# Reading an Antibody Interface: Mutations on a Strand-Rich Bacterial Surface

The surface covered by this binder is built mostly from β-strands, with loops at its edges. A greasy patch of phenylalanine, isoleucine and valine lies at its centre, bordered by lysines, an arginine, polar side chains and exposed backbone. It belongs to a DUF4488 domain-containing protein from Flavobacterium, and the sequence shown may be only one domain of it. The binder is an antibody Fv, with a heavy-chain variable domain (HC) and a light-chain variable domain (LC). All structures here are modelled, and every gain, loss or tie described below was computed, not measured.

Target sequence: MNFTKNIFIGILFLYITTMSSQTTTSYLETNIQQHIVNKYWSNEAGTTGKVVLYFGQNQLSTYINQKKFGSGNYYFTNISCNDSSSIFDNSKIGNSSSGNYIKTDRYCYLIEISTNLQQIRMKKSYDNKWQTFYLLNNPNLPN

Starting antibody: VH: QVQLQESGAELVRPGASVKLSCKASGYTLTDYITNWVKQRPGQGLEWIGNIFLLLDKINYNQKFKDKATLTVDKSSNTAYIQLSSPTSEDSAVYYCTRSLRDDNYWGQGTTLTVSA VL: DIQLTQSPALMSASPGEKVTMTCSASSSVDDLYWYQQKPRSSPKPWIYLASKLYSGVPARFSGSGSGTSYSLTISSMEAEDAATYYCQQENIFRTTFGGGTKLELK

This is the structural model for those sequences.
């Protein structure tokens, strides 16, 4: 009497298959900077990674292997930096502008945040390779 | 133990491209910043550039932008500097370093001589 | 990039003398390093964060300064201290060296 068991196994397999298809990360492109600034972002999930970024009011700080590497001026902008002649605009420092690009002294990054606000991803505007950083709560990092 | 082992002395003719190596041991090279530094005989230290692949960063001193190309071979844990179209001005000792605060390691230097 | 100017370019000192050399920056720096270099040798890390000695550096050495003005001091010159000293700054992926101060034994 194994006929009913085969039907049950088939139903369970279908249920498992449909559940696995729901694991995707969605990203926001608008109104993102308030969720990114004044927070630490680790290159490793759930821990203080080898790289940690801190988006301050005026400066982006980088920590490498839990040591402060340095800080540089930055701002958010909605202007694409595909233009190799892009000039750093000192008047935009302090997050007085908005957008989903980060402009530093030499580089422009597209930046997006996940809908659960736990991950950001960044890439150079001319590149197809994203780098993901994870929200890090109150790390004990040296100043 | 952290060590940076540079390639041996090189003698090249002008215009013949040259590639100098820096093999790291005791750590994964791509997880750290590697700098390259030039010192001509009797002269000071000049920063050429650095490479940090964990953040996909390669930076050059503007003076060396068209002269030097920095790369890393992950499989051999080796950093490289390639010098294009060498001239007598490129005759120098070339150092690779891993420096951040209290972690500061230098290779022994590679002497490059560009013959006349 | 930040320019570093070391002074003096050349100096001499007798054993026991206090030695002070300076490193001036064109704008404020966060990290300042000092290196000692002797002929035919690679530079040796000497001081980091303006004032912290690397392991093995003699206690007669000290560093000080902040902002744009930095110094290296030897409280009492010894013969082995004859070398060239370089300052270095790091400003997030941008590094600059000073021109060096050559210290000779008088």

Residues are numbered sequentially along each chain. In the starting model, HC L100 sat against target I64, K67 and F69, while HC F52, L54 and L55 covered target V51. HC D31 paired with target K50, and HC D102 and D103 with target K67. The third LC loop, CDR-L3, lay over target F69, G70 and S71. Each candidate below was compared with the current lead, the best design up to that point.

1. The first candidate carried F93E in LC, within CDR-L3. In the F93E variant, the bond with the target was predicted to be far weaker than in the current lead. F93 had rested against target F69. The model of the mutant was too uncertain to show what glutamate did instead, but a charged side chain is probably a poor replacement for an aromatic ring against F69. The lead was unchanged.

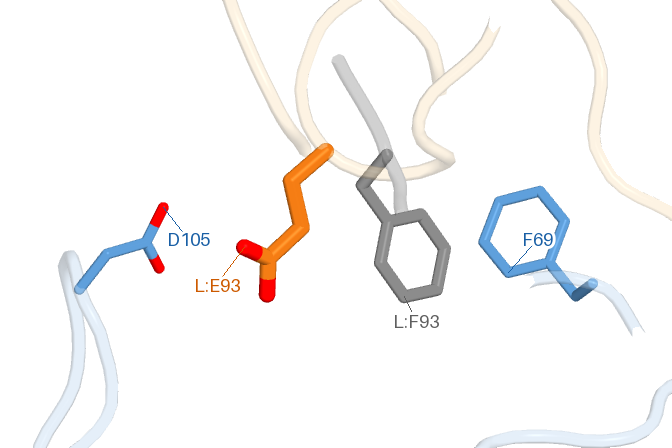
LC F93E laid onto the earlier design's pose, with the old side chain in gray, the new one in orange and target residues F69 and D105 in blue. Only one of the repeated predictions is pictured each time, with dashes for its possible hydrogen bonds; the discussion ignores those that don't recur across predictions.

2. The next candidate carried I92L in LC, also in CDR-L3. I92L — predicted call: better. I92 had touched target F69, G70 and S71; L92 touched G70, S71 and G72. Nearby, HC R101 gained contact with target K67, and LC F93 with target I64. Isoleucine and leucine are equally greasy and alike in size, so the benefit may reflect shape, though the contacts do not settle it. I92L was carried forward.

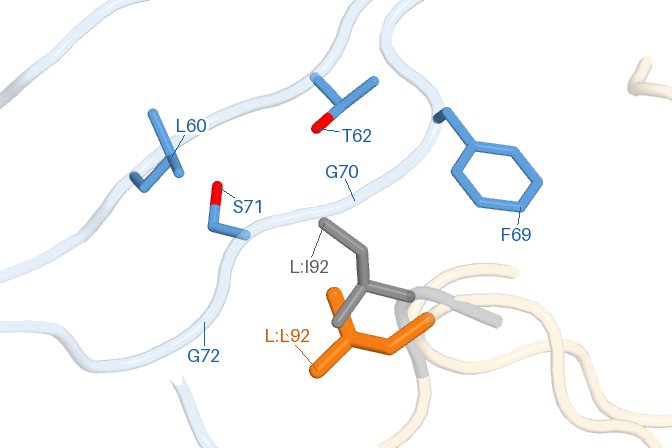
LC I92L beside target residues L60, T62, F69, G70, S71 and G72.

3. This candidate carried L100G in HC, in CDR-H3. L100G was predicted to weaken binding to the target severely. L100 had filled the space against target I64, K67 and F69. No trustworthy pose was available for the mutant, but glycine has no side chain with which to cover those residues, which probably explains the loss. The lead was unchanged.

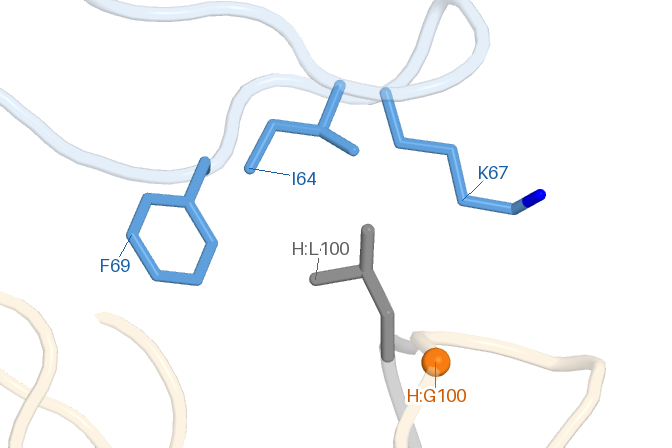
HC L100G laid onto the earlier design's pose, with target residues I64, K67 and F69.

4. The mutation here was E90R in LC, in CDR-L3. In the E90R variant, the bond with the target was predicted to be stronger than in the current lead. E90 had only leaned on target F69. R90 kept that contact and added a side-chain hydrogen bond to the F69 backbone, a likely source of the gain. It came despite the loss of the salt bridge between HC D103 and target K67. E90R joined I92L in the lead.

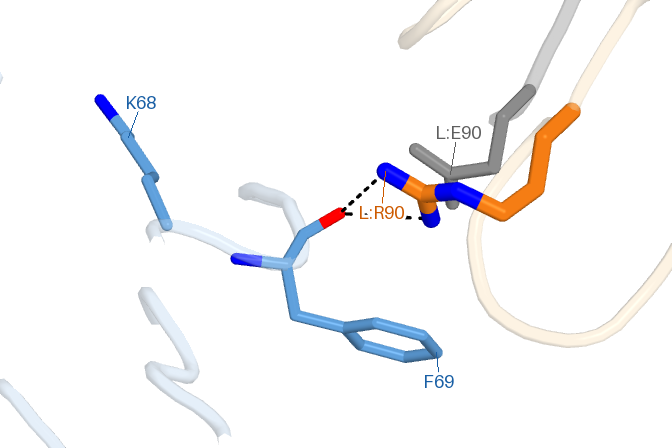
LC E90R beside target residues K68 and F69.

5. Position 100 of HC, in CDR-H3, was mutated again, this time as L100N. L100N — predicted call: far worse. L100 had covered target I64, K67 and F69, whereas N100 touched only F69. The HC D103 salt bridge to target K67 returned, but that of HC D56 to target K129 disappeared. Asparagine is polar, and probably a poor substitute for leucine in a greasy contact. The lead was unchanged.

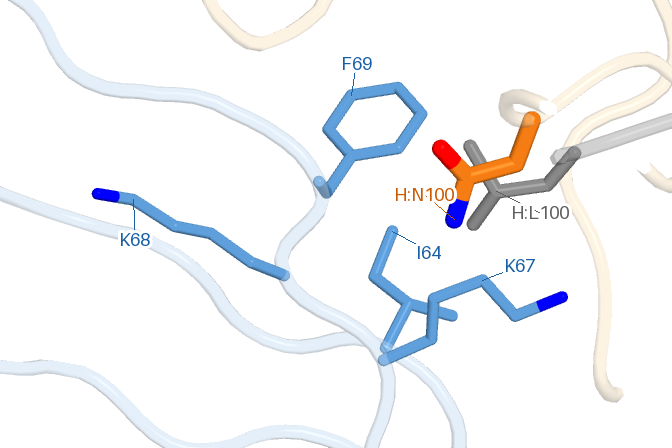
HC L100N beside target residues I64, K67, K68 and F69.

6. The next candidate carried Y32L in HC, in CDR-H1. Y32L was predicted to weaken binding to the target severely. Y32 had lain against target N65; L32 made only marginal contact with I64 and N65, and the whole pose shifted. HC D31 also lost its backbone hydrogen bond to N65. Leucine lacks tyrosine's aromatic ring and hydroxyl, which may matter beside a polar asparagine. The lead was unchanged.

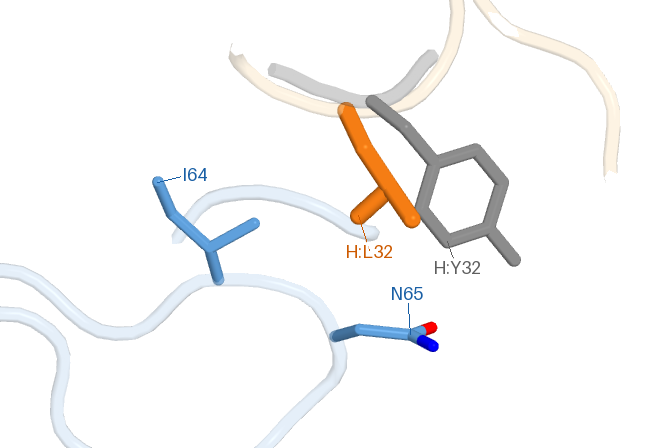
HC Y32L beside target residues I64 and N65.

7. This candidate carried I33V in HC, in CDR-H1. In the I33V variant, the bond with the target was predicted to be stronger than in the current lead. Both side chains rested on target F69. Around them, HC F52 moved from target V51 to F69 and HC L55 reached F133, while LC L92 lost F69 and G70. Valine is slightly smaller than isoleucine, which may have eased the fit, but the mixed contacts do not prove it. I33V was carried forward.

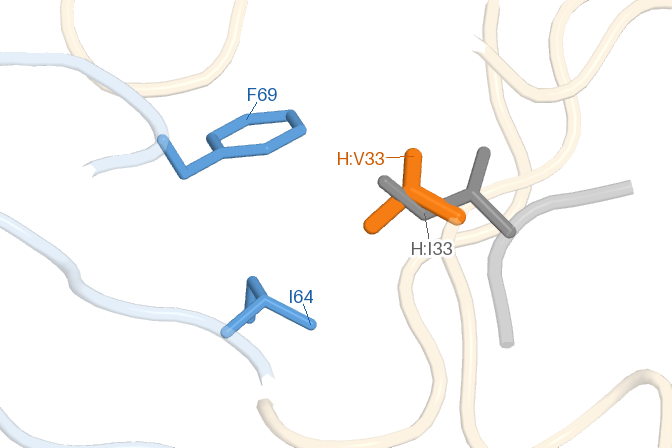
HC I33V beside target residues I64 and F69.

8. Two CDR-L3 mutations came together here, N91T and F93K, both in LC. N91T with F93K — predicted call: far worse. N91 had made slight contact with target S71 and D105; T91 made slight contact with F69. F93 had covered target T62 and Y107; K93 formed a salt bridge with D105 and lay against R106. Placing lysine beside arginine may have been costly, since both are positive, but the two mutations were not separated. The lead was unchanged.

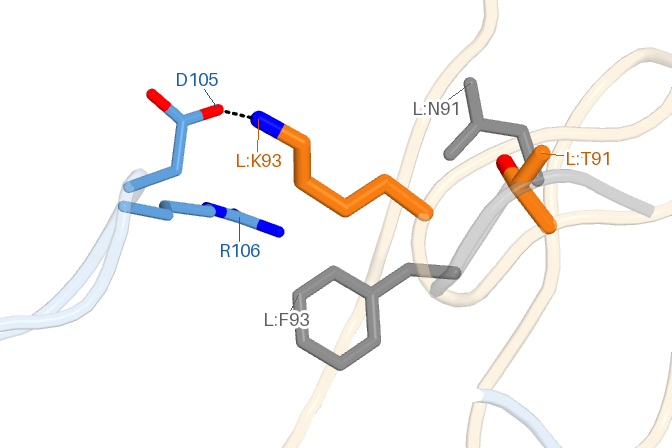
LC F93K and N91T, with the old binder laid onto the new pose and target residues D105 and R106.

9. The mutation here was R94D in LC, at the end of CDR-L3. R94D was predicted to weaken binding to the target. R94 had touched target R106 and Y107, with a hydrogen bond to Y107 and an unfavorable like charge near R106. D94 kept the hydrogen bond and gained a salt bridge with R106. That local exchange looks favorable, so it does not explain the result. Elsewhere, HC D31 lost contact with target K50, and HC Y32 with N65. The lead was unchanged.

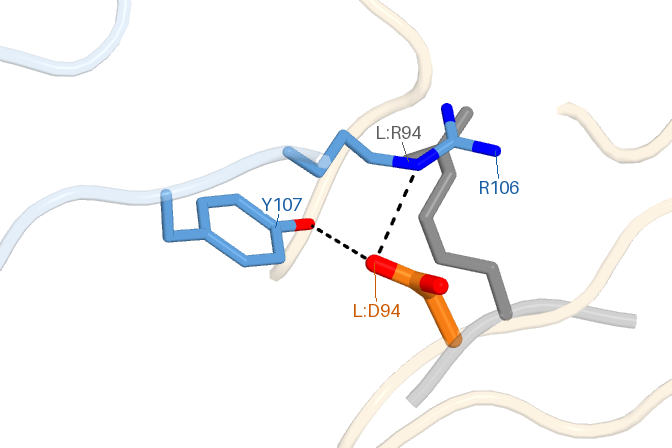
LC R94D beside target residues R106 and Y107.

10. The next candidate carried R101I in HC, in CDR-H3. In the R101I variant, the bond with the target was predicted to be far weaker than in the current lead. R101 had lain along target K67 and K68, its side chain hydrogen-bonded to the backbone of K68 and N143. I101 touched K68, F69 and G70 and bonded to K68 only through its own backbone. Isoleucine's side chain cannot form hydrogen bonds, a probable part of the loss. The lead was unchanged.

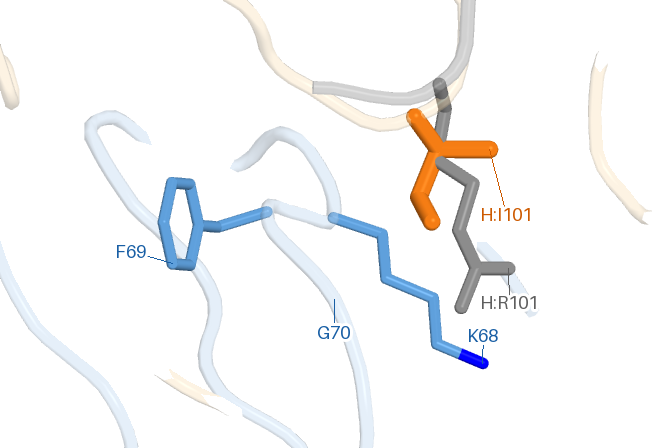
HC R101I, with the old binder laid onto the new pose and target residues K68, F69 and G70.

11. This candidate paired N59L in HC, in CDR-H2, with L92Q in LC, in CDR-L3. N59L with L92Q — predicted call: far worse. N59 had hydrogen-bonded to target Y107, while L59 made only slight contact with R106 and Y107. L92 had covered target L60, S61, S71 and T104; Q92 kept only S71, adding a side-chain hydrogen bond to its backbone. Each exchange put a side chain of mismatched polarity into its site, a plausible cause, but the shares cannot be divided. The lead was unchanged.

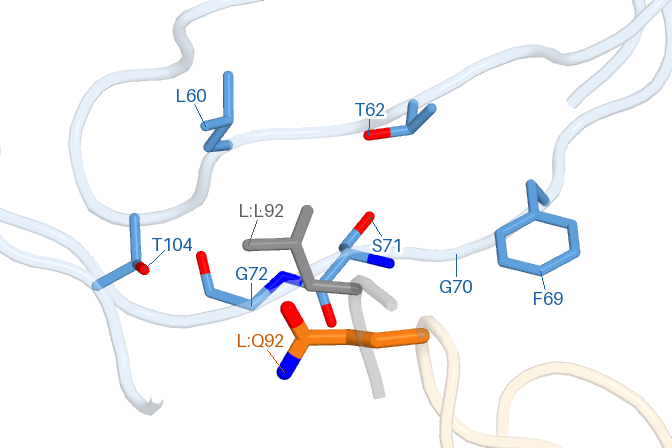
LC L92Q beside target residues L60, T62, F69, G70, S71, G72 and T104.

12. Position 94 of LC, in CDR-L3, was mutated again, now as R94K. R94K was predicted to leave binding to the target about unchanged. R94 had touched target R106 and Y107 and hydrogen-bonded to Y107. K94 lost Y107 but stayed against R106, still with like charges close together. The retained positive charge may account for the similar result, even without the hydrogen bond. The mutation was not carried forward.

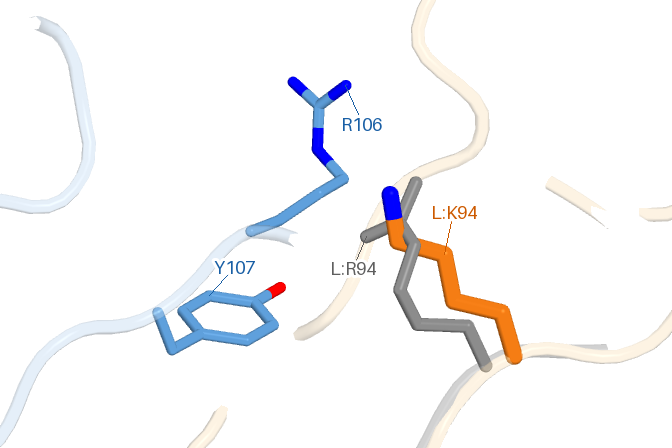
LC R94K beside target residues R106 and Y107.

13. The next candidate carried L100F in HC, in CDR-H3. In the L100F variant, the bond with the target was predicted to be weaker than in the current lead. L100 had covered target I64, K67 and F69; F100 kept K67 and F69 but lost I64. HC Y32 also lost its contact with target N65. Phenylalanine is greasy but bulkier than leucine, and its size may suit this site less well. The lead was unchanged.

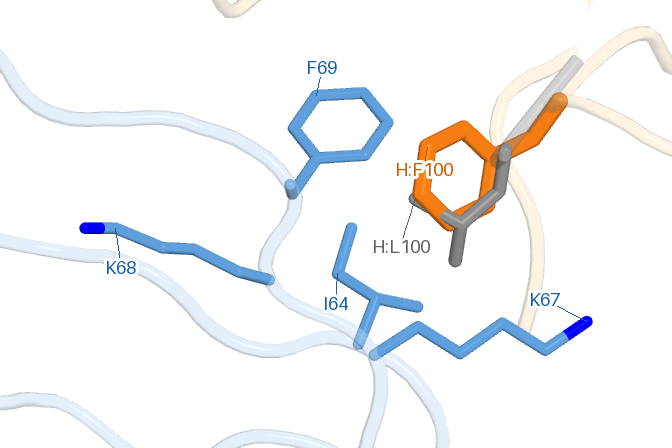
HC L100F beside target residues I64, K67, K68 and F69.

14. This candidate carried L54F in HC, in CDR-H2. L54F — predicted call: no real difference. Both side chains rested on target K50 and V51. The backbone hydrogen bond from L54 to target Q131 was lost, but HC L55 made one to the same residue. Two greasy side chains with the same neighbors could well perform alike. The mutation was not carried forward.

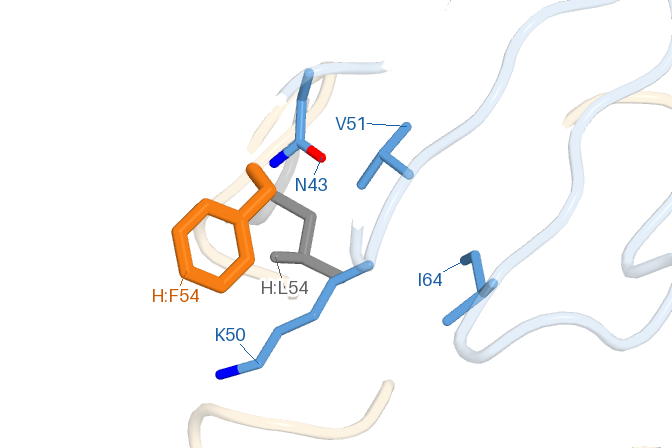
HC L54F beside target residues N43, K50, V51 and I64.

15. Two mutations came together here, R101E in HC, in CDR-H3, and F93E in LC, in CDR-L3. R101E with F93E was predicted to strengthen binding to the target. E101 still lay along target K67 and K68 and kept the side-chain hydrogen bond to the K68 backbone, losing the one to N143. F93 had touched target T62 and Y107; E93 hydrogen-bonded to T104 and Y109 and touched T104, R106 and Y107, despite sitting near the like-charged D105. Negative glutamates near lysines and an arginine offer a plausible reason. F93E alone had fared far worse in an earlier lead, and this pair does not show which mutation helped. Both were carried forward.

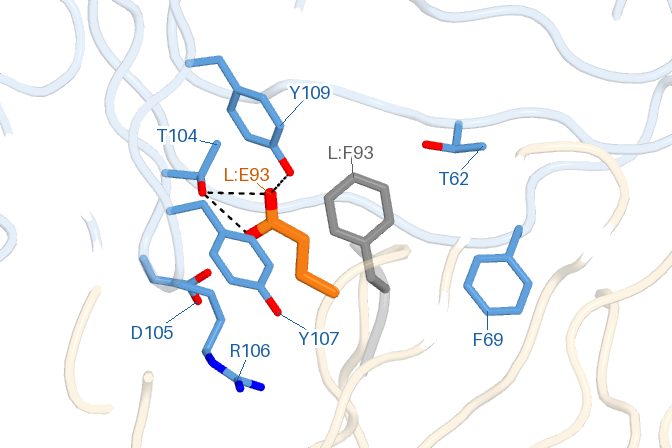
LC F93E beside target residues T62, F69, T104, D105, R106, Y107 and Y109.

16. Position 90 of LC, in CDR-L3, was mutated again, as R90S. In the R90S variant, the bond with the target was predicted to be weaker than in the current lead. R90 had touched target F69, hydrogen-bonded to its backbone through the side chain, and shared a backbone-to-backbone bond with S71. S90 kept only the contact with F69. Serine is much shorter than arginine, which probably cost it the side-chain bond. The lead was unchanged.

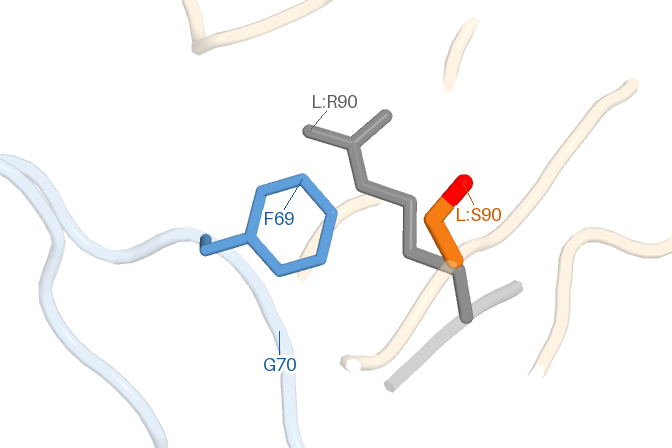
LC R90S beside target residues F69 and G70.

17. This candidate carried L55Y in HC, in CDR-H2. L55Y — predicted call: worse. L55 had covered target V51, Q131 and F133, with a backbone hydrogen bond to Q131. Y55 kept that bond and touched Q131 and F133, but lost V51. HC Y32 also lost its hydrogen bond to target N65. Tyrosine is larger and more polar than leucine, and may suit the space beside V51 less well. The lead was unchanged.

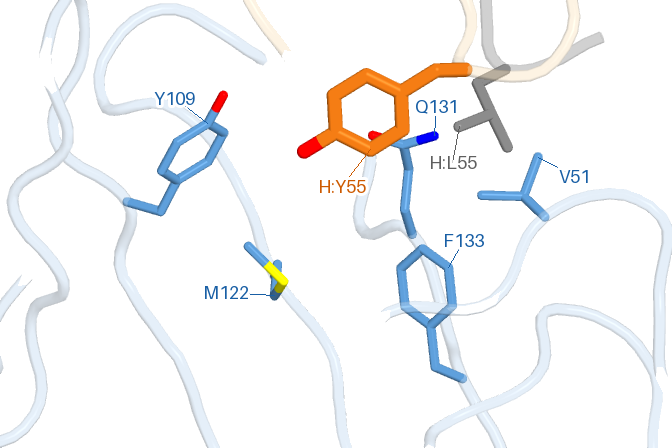
HC L55Y beside target residues V51, Y109, M122, Q131 and F133.

The best design was therefore the lead from candidate 15, which combined I33V and R101E in HC with E90R, I92L and F93E in LC. It was predicted to bind far better than the starting antibody.

Final antibody: VH: QVQLQESGAELVRPGASVKLSCKASGYTLTDYVTNWVKQRPGQGLEWIGNIFLLLDKINYNQKFKDKATLTVDKSSNTAYIQLSSPTSEDSAVYYCTRSLEDDNYWGQGTTLTVSA VL: DIQLTQSPALMSASPGEKVTMTCSASSSVDDLYWYQQKPRSSPKPWIYLASKLYSGVPARFSGSGSGTSYSLTISSMEAEDAATYYCQQRNLERTTFGGGTKLELK

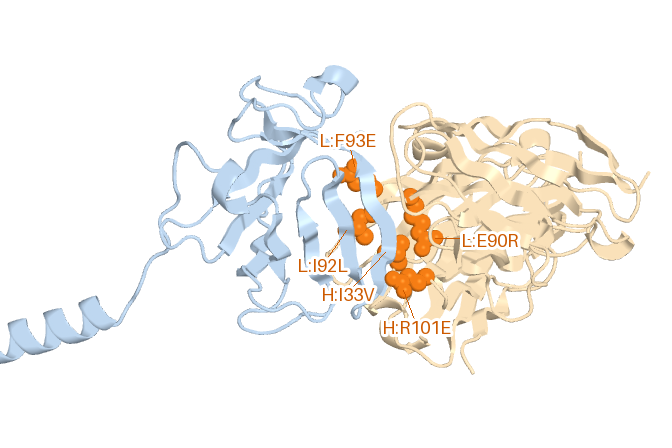
The whole final complex, with the target in pale blue, the binder in pale orange and the side chains that differ from the start as orange spheres.

What this target wants from a binder, as far as the predictions go, is a greasy centre framed by well-placed polar and charged groups. At the centre, HC position 100 carries much of the interface. Leucine was favored there over glycine, asparagine and phenylalanine, so both greasiness and size seem to matter against target I64, K67 and F69. Valine was favored over isoleucine at HC 33. Leucine was favored over tyrosine at HC 55, while HC 54 accepted leucine or phenylalanine about equally.

Around that centre, the predictions favor tyrosine over leucine at HC 32, beside target N65. At HC 101, the side chain should be able to hydrogen-bond to the K68 backbone: isoleucine could not and fared far worse, while glutamate could and appeared in a winning pair. At LC 90, arginine was favored over both glutamate and serine, in keeping with its bond to the F69 backbone. At LC 92, leucine was favored over isoleucine; glutamine did badly, but only alongside HC N59L. At LC 94, arginine and lysine were nearly equivalent and aspartate was worse, although the contacts do not say why.

LC 93 calls for the most caution. Glutamate there was predicted to be harmful alone in the starting antibody, yet it belonged to a favored pair later, so its value may depend on its surroundings or its partner. Overall, the predictions advise against trimming or polarizing the greasy centre, and against assuming that a new salt bridge will repay contacts lost elsewhere.